The target is a phytanoyl-CoA dioxygenase family protein from an unclassified Synechococcus: MTRAGLGGLQGLATGFCTRSKLAKIAALLASPNADSQASPTSSGLETSVLEFGQHWDFRENLWKQHAELEQWLLEEEPAQLAANLLQSDQIWLLRDQTYFKPPGSEHTPWHQDALFIPVEGCTFLTLWIPLTPITGIDDAPLEYWQTPHACCHLLEGGSALSHYKHYERQWQQDDTWQHLTTLGLQPGDCSFHDGWTLHGSQGHRAAEQRLAFVAVYGCGEGVLSLNPSMAHAPTSLRSQVQLLRQGLHQSCFAGMKEGDPVPGYHNPWIRSRPSAKFPIHSSHTSQKA

The starting binder is a 63-residue minibinder: MIDDFKLEKLRRIMRKIFEVQDNDDLLAEFVEELLEEIKNIDDEEERKEAYIAFSRALYGQYY

Predicted starting complex, target first:
Amino acid sequence: MTRAGLGGLQGLATGFCTRSKLAKIAALLASPNADSQASPTSSGLETSVLEFGQHWDFRENLWKQHAELEQWLLEEEPAQLAANLLQSDQIWLLRDQTYFKPPGSEHTPWHQDALFIPVEGCTFLTLWIPLTPITGIDDAPLEYWQTPHACCHLLEGGSALSHYKHYERQWQQDDTWQHLTTLGLQPGDCSFHDGWTLHGSQGHRAAEQRLAFVAVYGCGEGVLSLNPSMAHAPTSLRSQVQLLRQGLHQSCFAGMKEGDPVPGYHNPWIRSRPSAKFPIHSSHTSQKA
Amino acid sequence: MIDDFKLEKLRRIMRKIFEVQDNDDLLAEFVEELLEEIKNIDDEEERKEAYIAFSRALYGQYY
């Protein structure tokens, strides 16, 4: 039995959603921006941090604003795929996100999502759904590293995140590590990866912006954890994980305390079950050039 | 409402974080300094907003 959260679940699901259905979802995502649900203006904090990130449009948890998006994420293709991939109906929605990478956006460094999610005891699954075609390396395709040897204990040692550049050289030279890419994905496809899968993307250099929609599901029950033990991690990684977990806590688990059971009141259960009829196109990387 | 003086202090710390990405000890020192300053914001809503804003500033390198 593979251990949950060890980075063994990743792949592509081509044609998981029709282009017509995805176009309807994309239209919901493009409705008037966050000011149709305008929070009171923060005390200038949004403007104050723009200098640290260029022009990223980051929207989160839009399912709370759109009943059709909620139904899609909890009952339809994404939920059905998640249930089949995880072979469980004890799956809940952590969040959805939109990522708009304009031309010139920086690369996304190698990371493992579960480090930043303030929950222990759950398996996490990300569905990454392109809203624009991924036709070349300049479109910032999502990229993965994987190994059949379950070396996904990188986080148990805690050292891998702080040394991803160092480990990337080792991965490139080690025949047991494989690099996978989402080149060739079209709207209507998605890629998926669990919370311990190493992934990242190159900088976006194409003329058109890259749009992606992301849904993150949790599987099983766990506890809220803002200060995980990371005995072997460099201190800077531990501090960064603490900051990132605080941010996710406020956006996805507001009002909950360390040790509280998860899923909590912010996290709706999916309403789909595993089905042998749901076709999953197994993990096949498009051949590079 | 977080006052301008406190906000500029947080921004200065964040600038230091970005300047020292290659030095693990200094990076740890400055991220810990940022966490401590945010923890010390008395108003609960301002503190929450600061955690979100500055985690997103850092996390933008990881999206």

The binder has three helices. The first lies against target L45, S48, E51 and F52, and the second against the target helix running from T235 to L243. The third spans both regions and reaches target F58, E60 and F116. Every structure and binding outcome here is a computed prediction, with no measured affinity behind it.

The first mutant is R11L/Y51F/R56K. Binder R11 and R56 form salt bridges with target E51 and E60, respectively, and Y51 rests on target Q246 and Q250. The mutant is a poorer predicted binder. K56 keeps its bridge, but F51 loses target Q250, and neither L11 nor binder R15 pairs with target E51. Leaving that acid without a partner may be part of the cost.

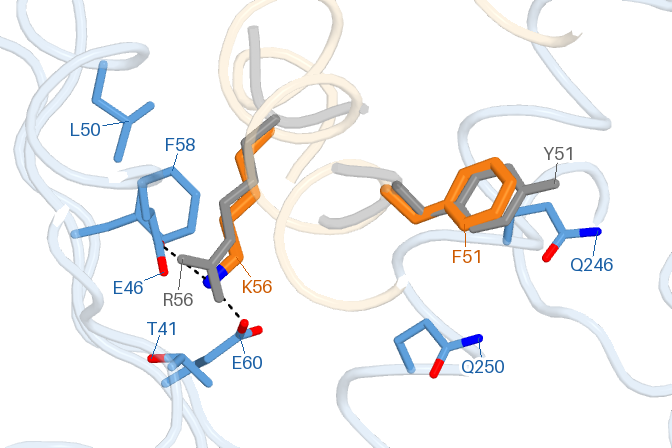
R56K and Y51F near target E46, E60, Q246 and Q250, with old side chains gray, new ones orange and target residues blue. These views use one predicted model apiece and draw its polar contacts as dashes; the text counts only contacts that most of the models share.

The start remains the current lead and receives L7W/S55Y/Y59M. Binder L7 touches target L45 and S48, S55 touches target L243 and L244, and Y59 touches target F116 and L244. Predicted binding is far poorer. W7 and Y55 find new hydrogen bonds, but M59 loses target F116, and binder F54 and A57 leave target V49. The bulkier rings may push helix 3 out of position.

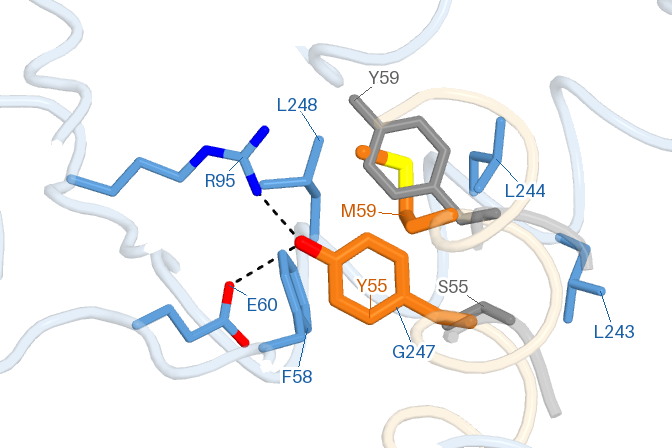
S55Y and Y59M near target E60, R95, L243 and L244.

L7T/L58I/Y59M alters two of the same positions, along with binder L58, which lies against target Q240, L243 and L244. This is a poorer predicted binder. T7 and I58 only graze the target, and M59 again misses target F116, so thinner hydrophobic packing is a likely cause.

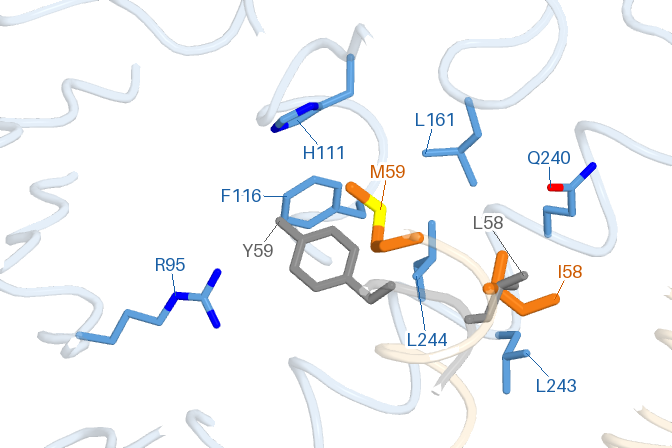
Y59M and L58I near target F116, Q240, L243 and L244.

In L7F/F18N/Y62R, binder L7 changes along with F18, which touches target F52, and Y62, which touches target F116. Predicted binding is about the same. None of the new side chains makes a firm contact, which suggests that the three original contacts are dispensable.

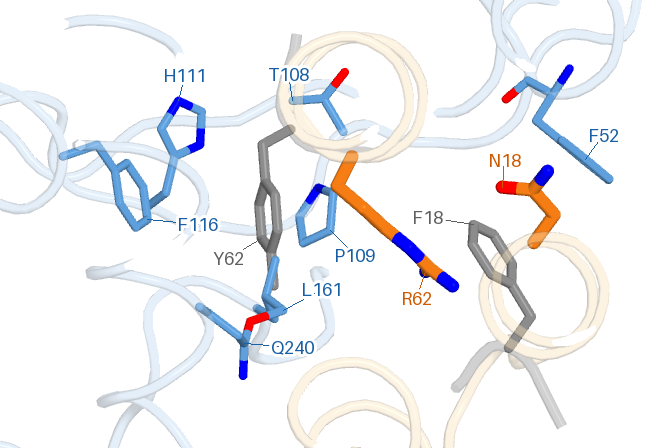
Y62R and F18N near target F52, P109, F116 and L161.

I2Y/M14I/A53P replaces binder residues that touch target L45, F52 and V49, respectively. The result is a far poorer predicted binder, and it cannot be placed reliably on the target. Proline lacks the backbone NH that a helix needs and may disrupt helix 3, though the other changes could contribute.

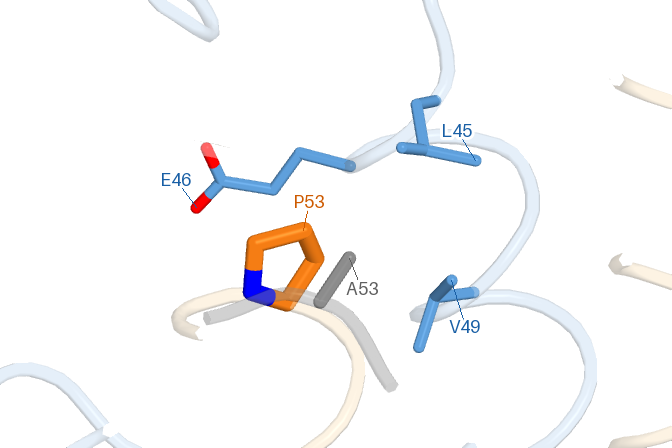
A53P near target L45, E46 and V49.

I52S/A53M changes neighbors in helix 3, where binder I52 meets target Q250 and A53 meets target V49. It comes out a poorer predicted binder. S52 makes no lasting contact, M53 lies on target L45 instead, and binder L7 and R11 lose packing with target S48. Serine may be too small for its place, or methionine too large.

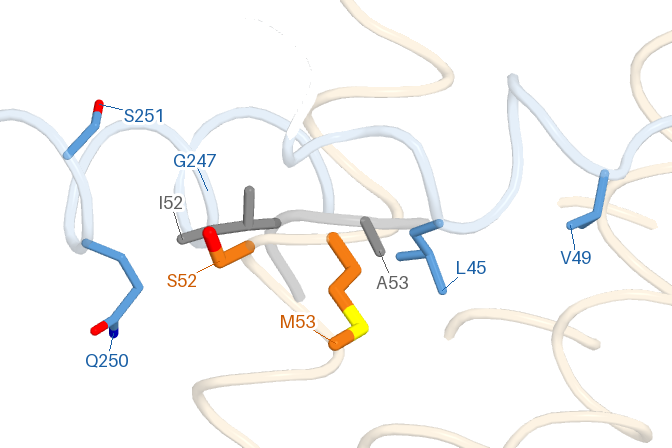
I52S and A53M near target L45, V49 and Q250.

M14V/L34Y swaps binder M14, which rests on target F52, and L34, which just brushes target L243. Predicted binding is far poorer, and the model settles on no reliable arrangement. Both mutants with a β-branched residue at 14 have fared this way, hinting that flexible methionine fits better, but tyrosine might also crowd the binder's core.

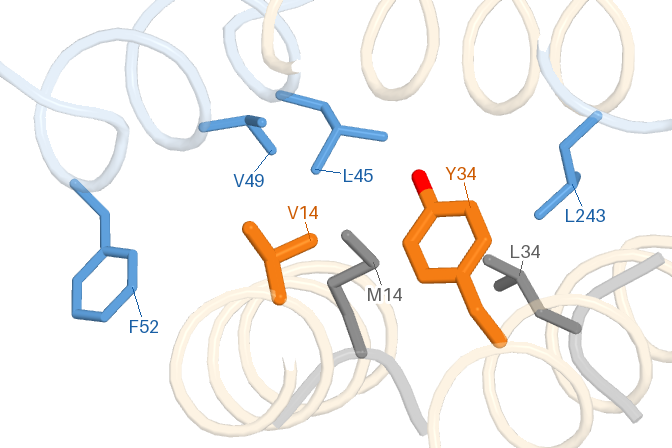
M14V and L34Y near target V49, F52 and L243.

K48R/Y59W/G60K lies entirely in helix 3. Binder K48 touches target Q250, Y59 touches target F116 and L244, and G60 has no stable contact. This mutant is a better predicted binder and becomes the current lead. R48 hydrogen-bonds to the backbone of target Q250, and W59 lies against target H111 and L244. K60 packs against target W56 and F58, bonds to the W56 backbone and forms a salt bridge with target D57. Added polar bonds and a broader ring plausibly help, though their shares cannot be separated.

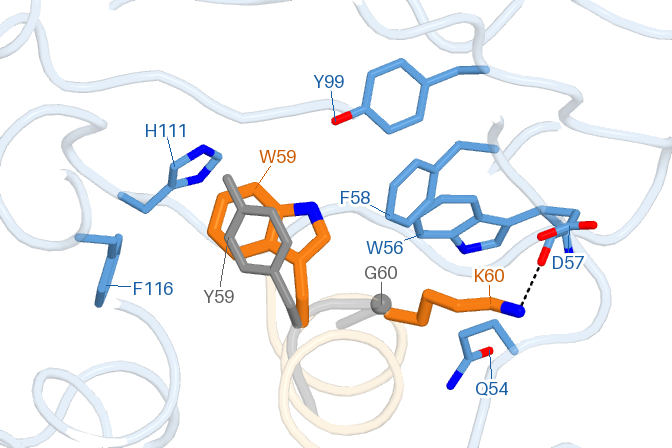
Y59W and G60K near target W56, D57, F58, H111 and F116.

The new lead receives E49R/K60R/Y62F. In it, binder E49 hydrogen-bonds to target T41, K60 holds target W56 and D57, and Y62 touches target L161. The mutant is neither a better nor a poorer predicted binder. R60 gives up the bridge to target D57 and F62 makes little contact, while R49 pairs with target E46, so gains may offset losses.

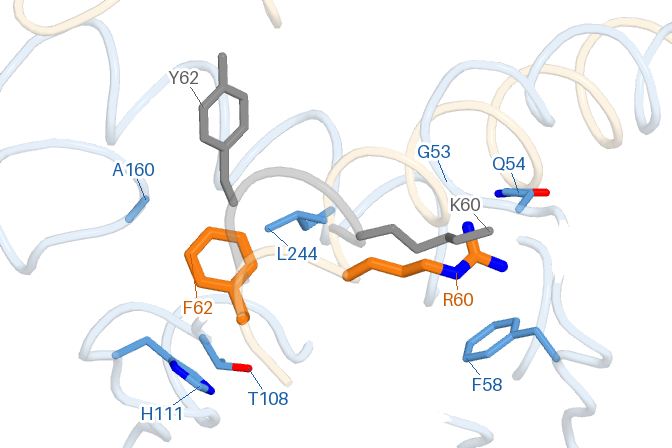
K60R and Y62F near target Q54, F58, T108 and H111.

I38Y/A53V enlarges binder I38, which grazes target L243, and A53, now against target L45. It is a far poorer predicted binder, with no dependable placement. All three replacements for A53 have come in poorer mutants, suggesting little room there, although none was tested alone.

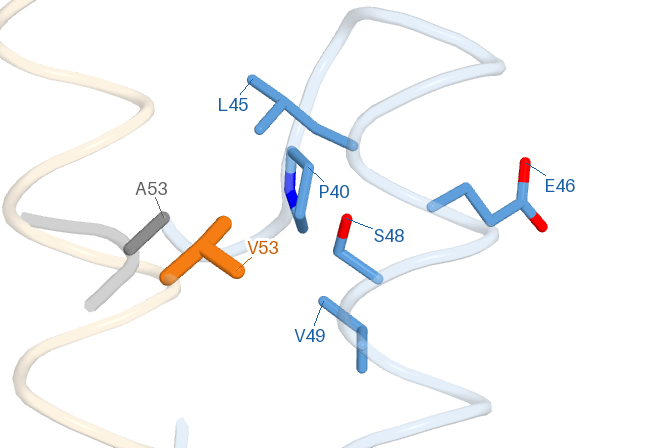
A53V near target L45, E46 and V49.

I52R/K60Y replaces binder I52, on target Q250, and K60, the partner of target D57. Predicted binding is poorer. R52 hardly reaches target Q250, and Y60 keeps its packing on target W56 and F58 but loses the salt bridge and hydrogen bond. As with I52S, weaker contact with target Q250 may matter, and so may the lost charge.

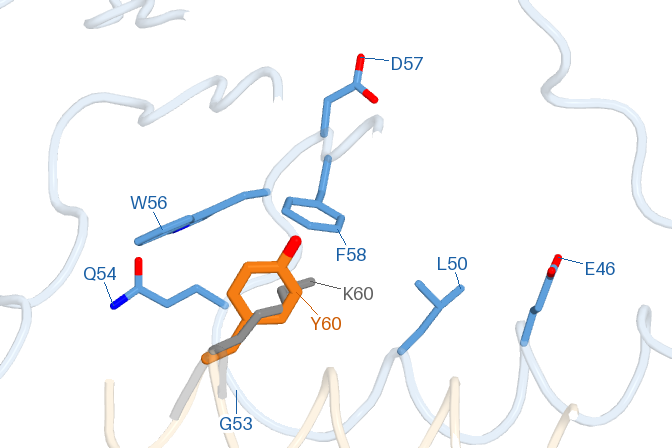
K60Y near target W56, D57 and F58.

In D24A/A57S/L58F, binder D24 starts with only faint contacts around target S236, A57 with faint ones around target V49, and L58 sits on target Q240, L243 and L244. The mutant is a comparable predicted binder. F58 keeps all three of leucine's partners and S57 touches target V49. Position 58 seems to accept a ring, whereas β-branched isoleucine packed poorly.

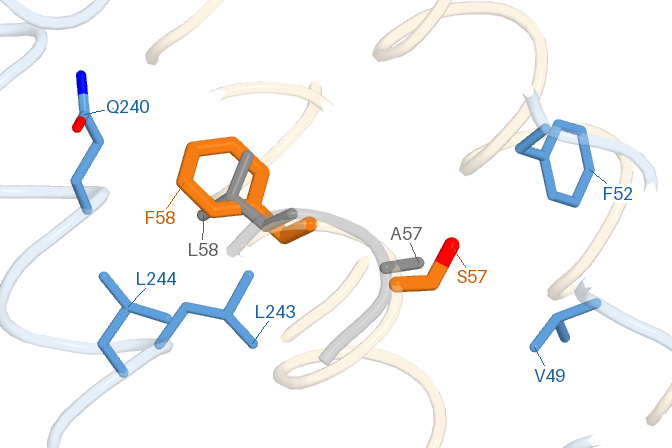
L58F and A57S near target V49, Q240, L243 and L244.

L34F/Y62F alters binder L34, at the edge of target L243, and Y62, on target L161. This one is a far poorer predicted binder. The new rings touch those same target residues, and the few contacts lost elsewhere do little to explain the drop. Since Y62F appeared in a neutral mutant and L34Y in a far poorer one, suspicion falls on a ring at 34, perhaps straining the helical bundle.

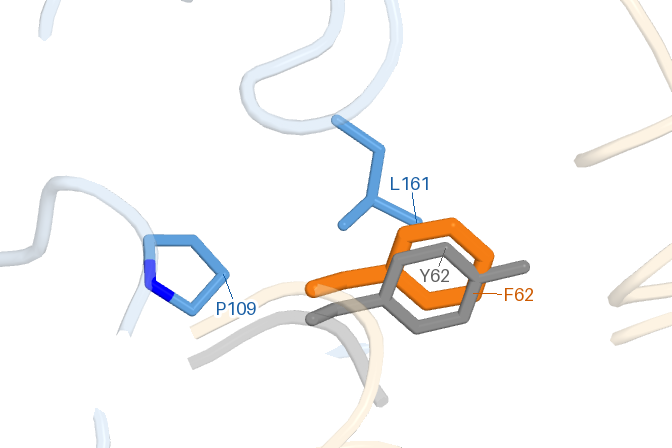
Y62F near target P109 and L161.

L27A/V31I/K60R changes binder L27, on target S236, V31, on target S239 and Q240, and K60, on target W56, F58 and D57. Predicted binding is essentially unchanged. A27 loses contact, I31 trades target Q240 for L243, and R60 turns to pair with target E46. Position 60 may tolerate either positive side chain.

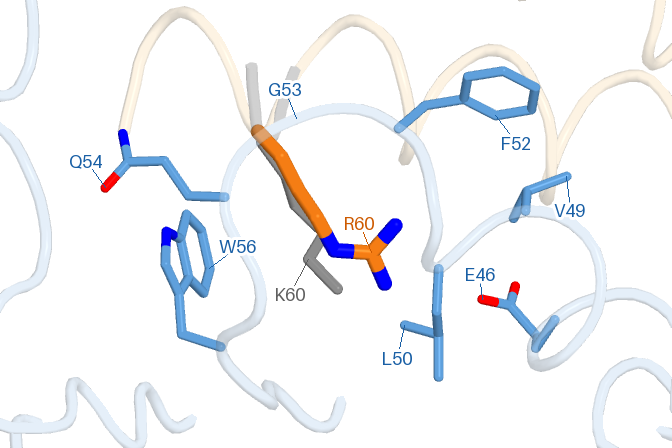
K60R near target E46, Q54 and W56.

V31I/E32D changes adjacent residues in helix 2. Binder V31 lies on target S239 and Q240, and E32 hydrogen-bonds to target S239. The mutant is a better predicted binder and becomes the current lead. I31 adds target L243 to valine's contacts, D32 keeps the hydrogen bond, and binder D24 now bonds to the backbone of target T235 and S236. The extra carbon at 31 and shorter acid at 32 may seat the helix more closely, but V31I also appeared in a neutral mutant, so it cannot take the credit alone.

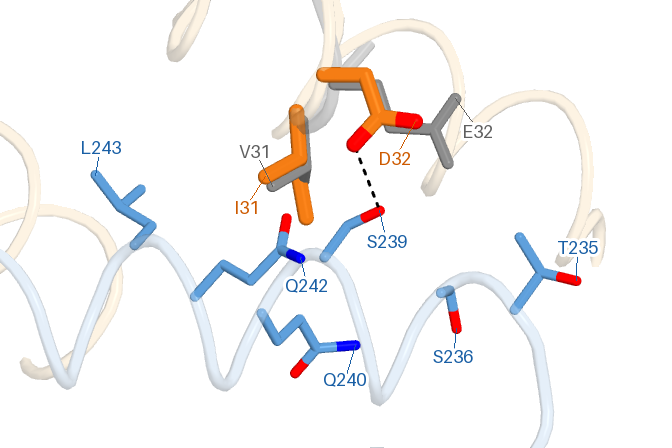
V31I and E32D near target S236, S239, Q240 and L243.

The best design carries V31I/E32D/K48R/Y59W/G60K and is a far better predicted binder than the start, with a confidently modelled interface: MIDDFKLEKLRRIMRKIFEVQDNDDLLAEFIDELLEEIKNIDDEEERREAYIAFSRALWKQYY

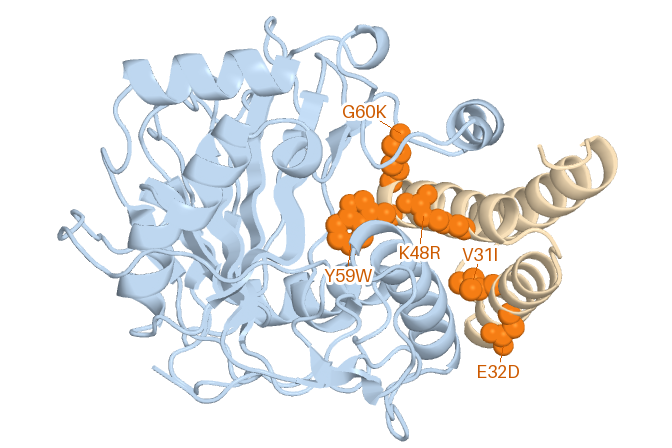
The final complex, with the target pale blue, the binder pale orange and side chains that differ from the start as orange spheres.

For this target, the predictions favor hydrophobic cover over its L243 and L244, supplied by binder I31, L35, leucine or phenylalanine at 58, and tryptophan at 59, which also reaches target F116. Binder M14 on target F52 and I52 on target Q250 appear worth keeping. Around this packing, they favor positive side chains at binder 11 and 15 for target E51, at 56 for target E46 and E60, and at 60, where lysine reaches target D57. Binder R48 and D32 supply hydrogen bonds to target Q250 and S239.

Binder positions 18, 27 and 62 look more forgiving. The predictions argue against replacing binder A53, and against rings at 34, 38 or 55, β-branching at 14 and methionine at 59. Because every mutant combines several changes, these preferences are inferences from groups of changes rather than effects of single residues.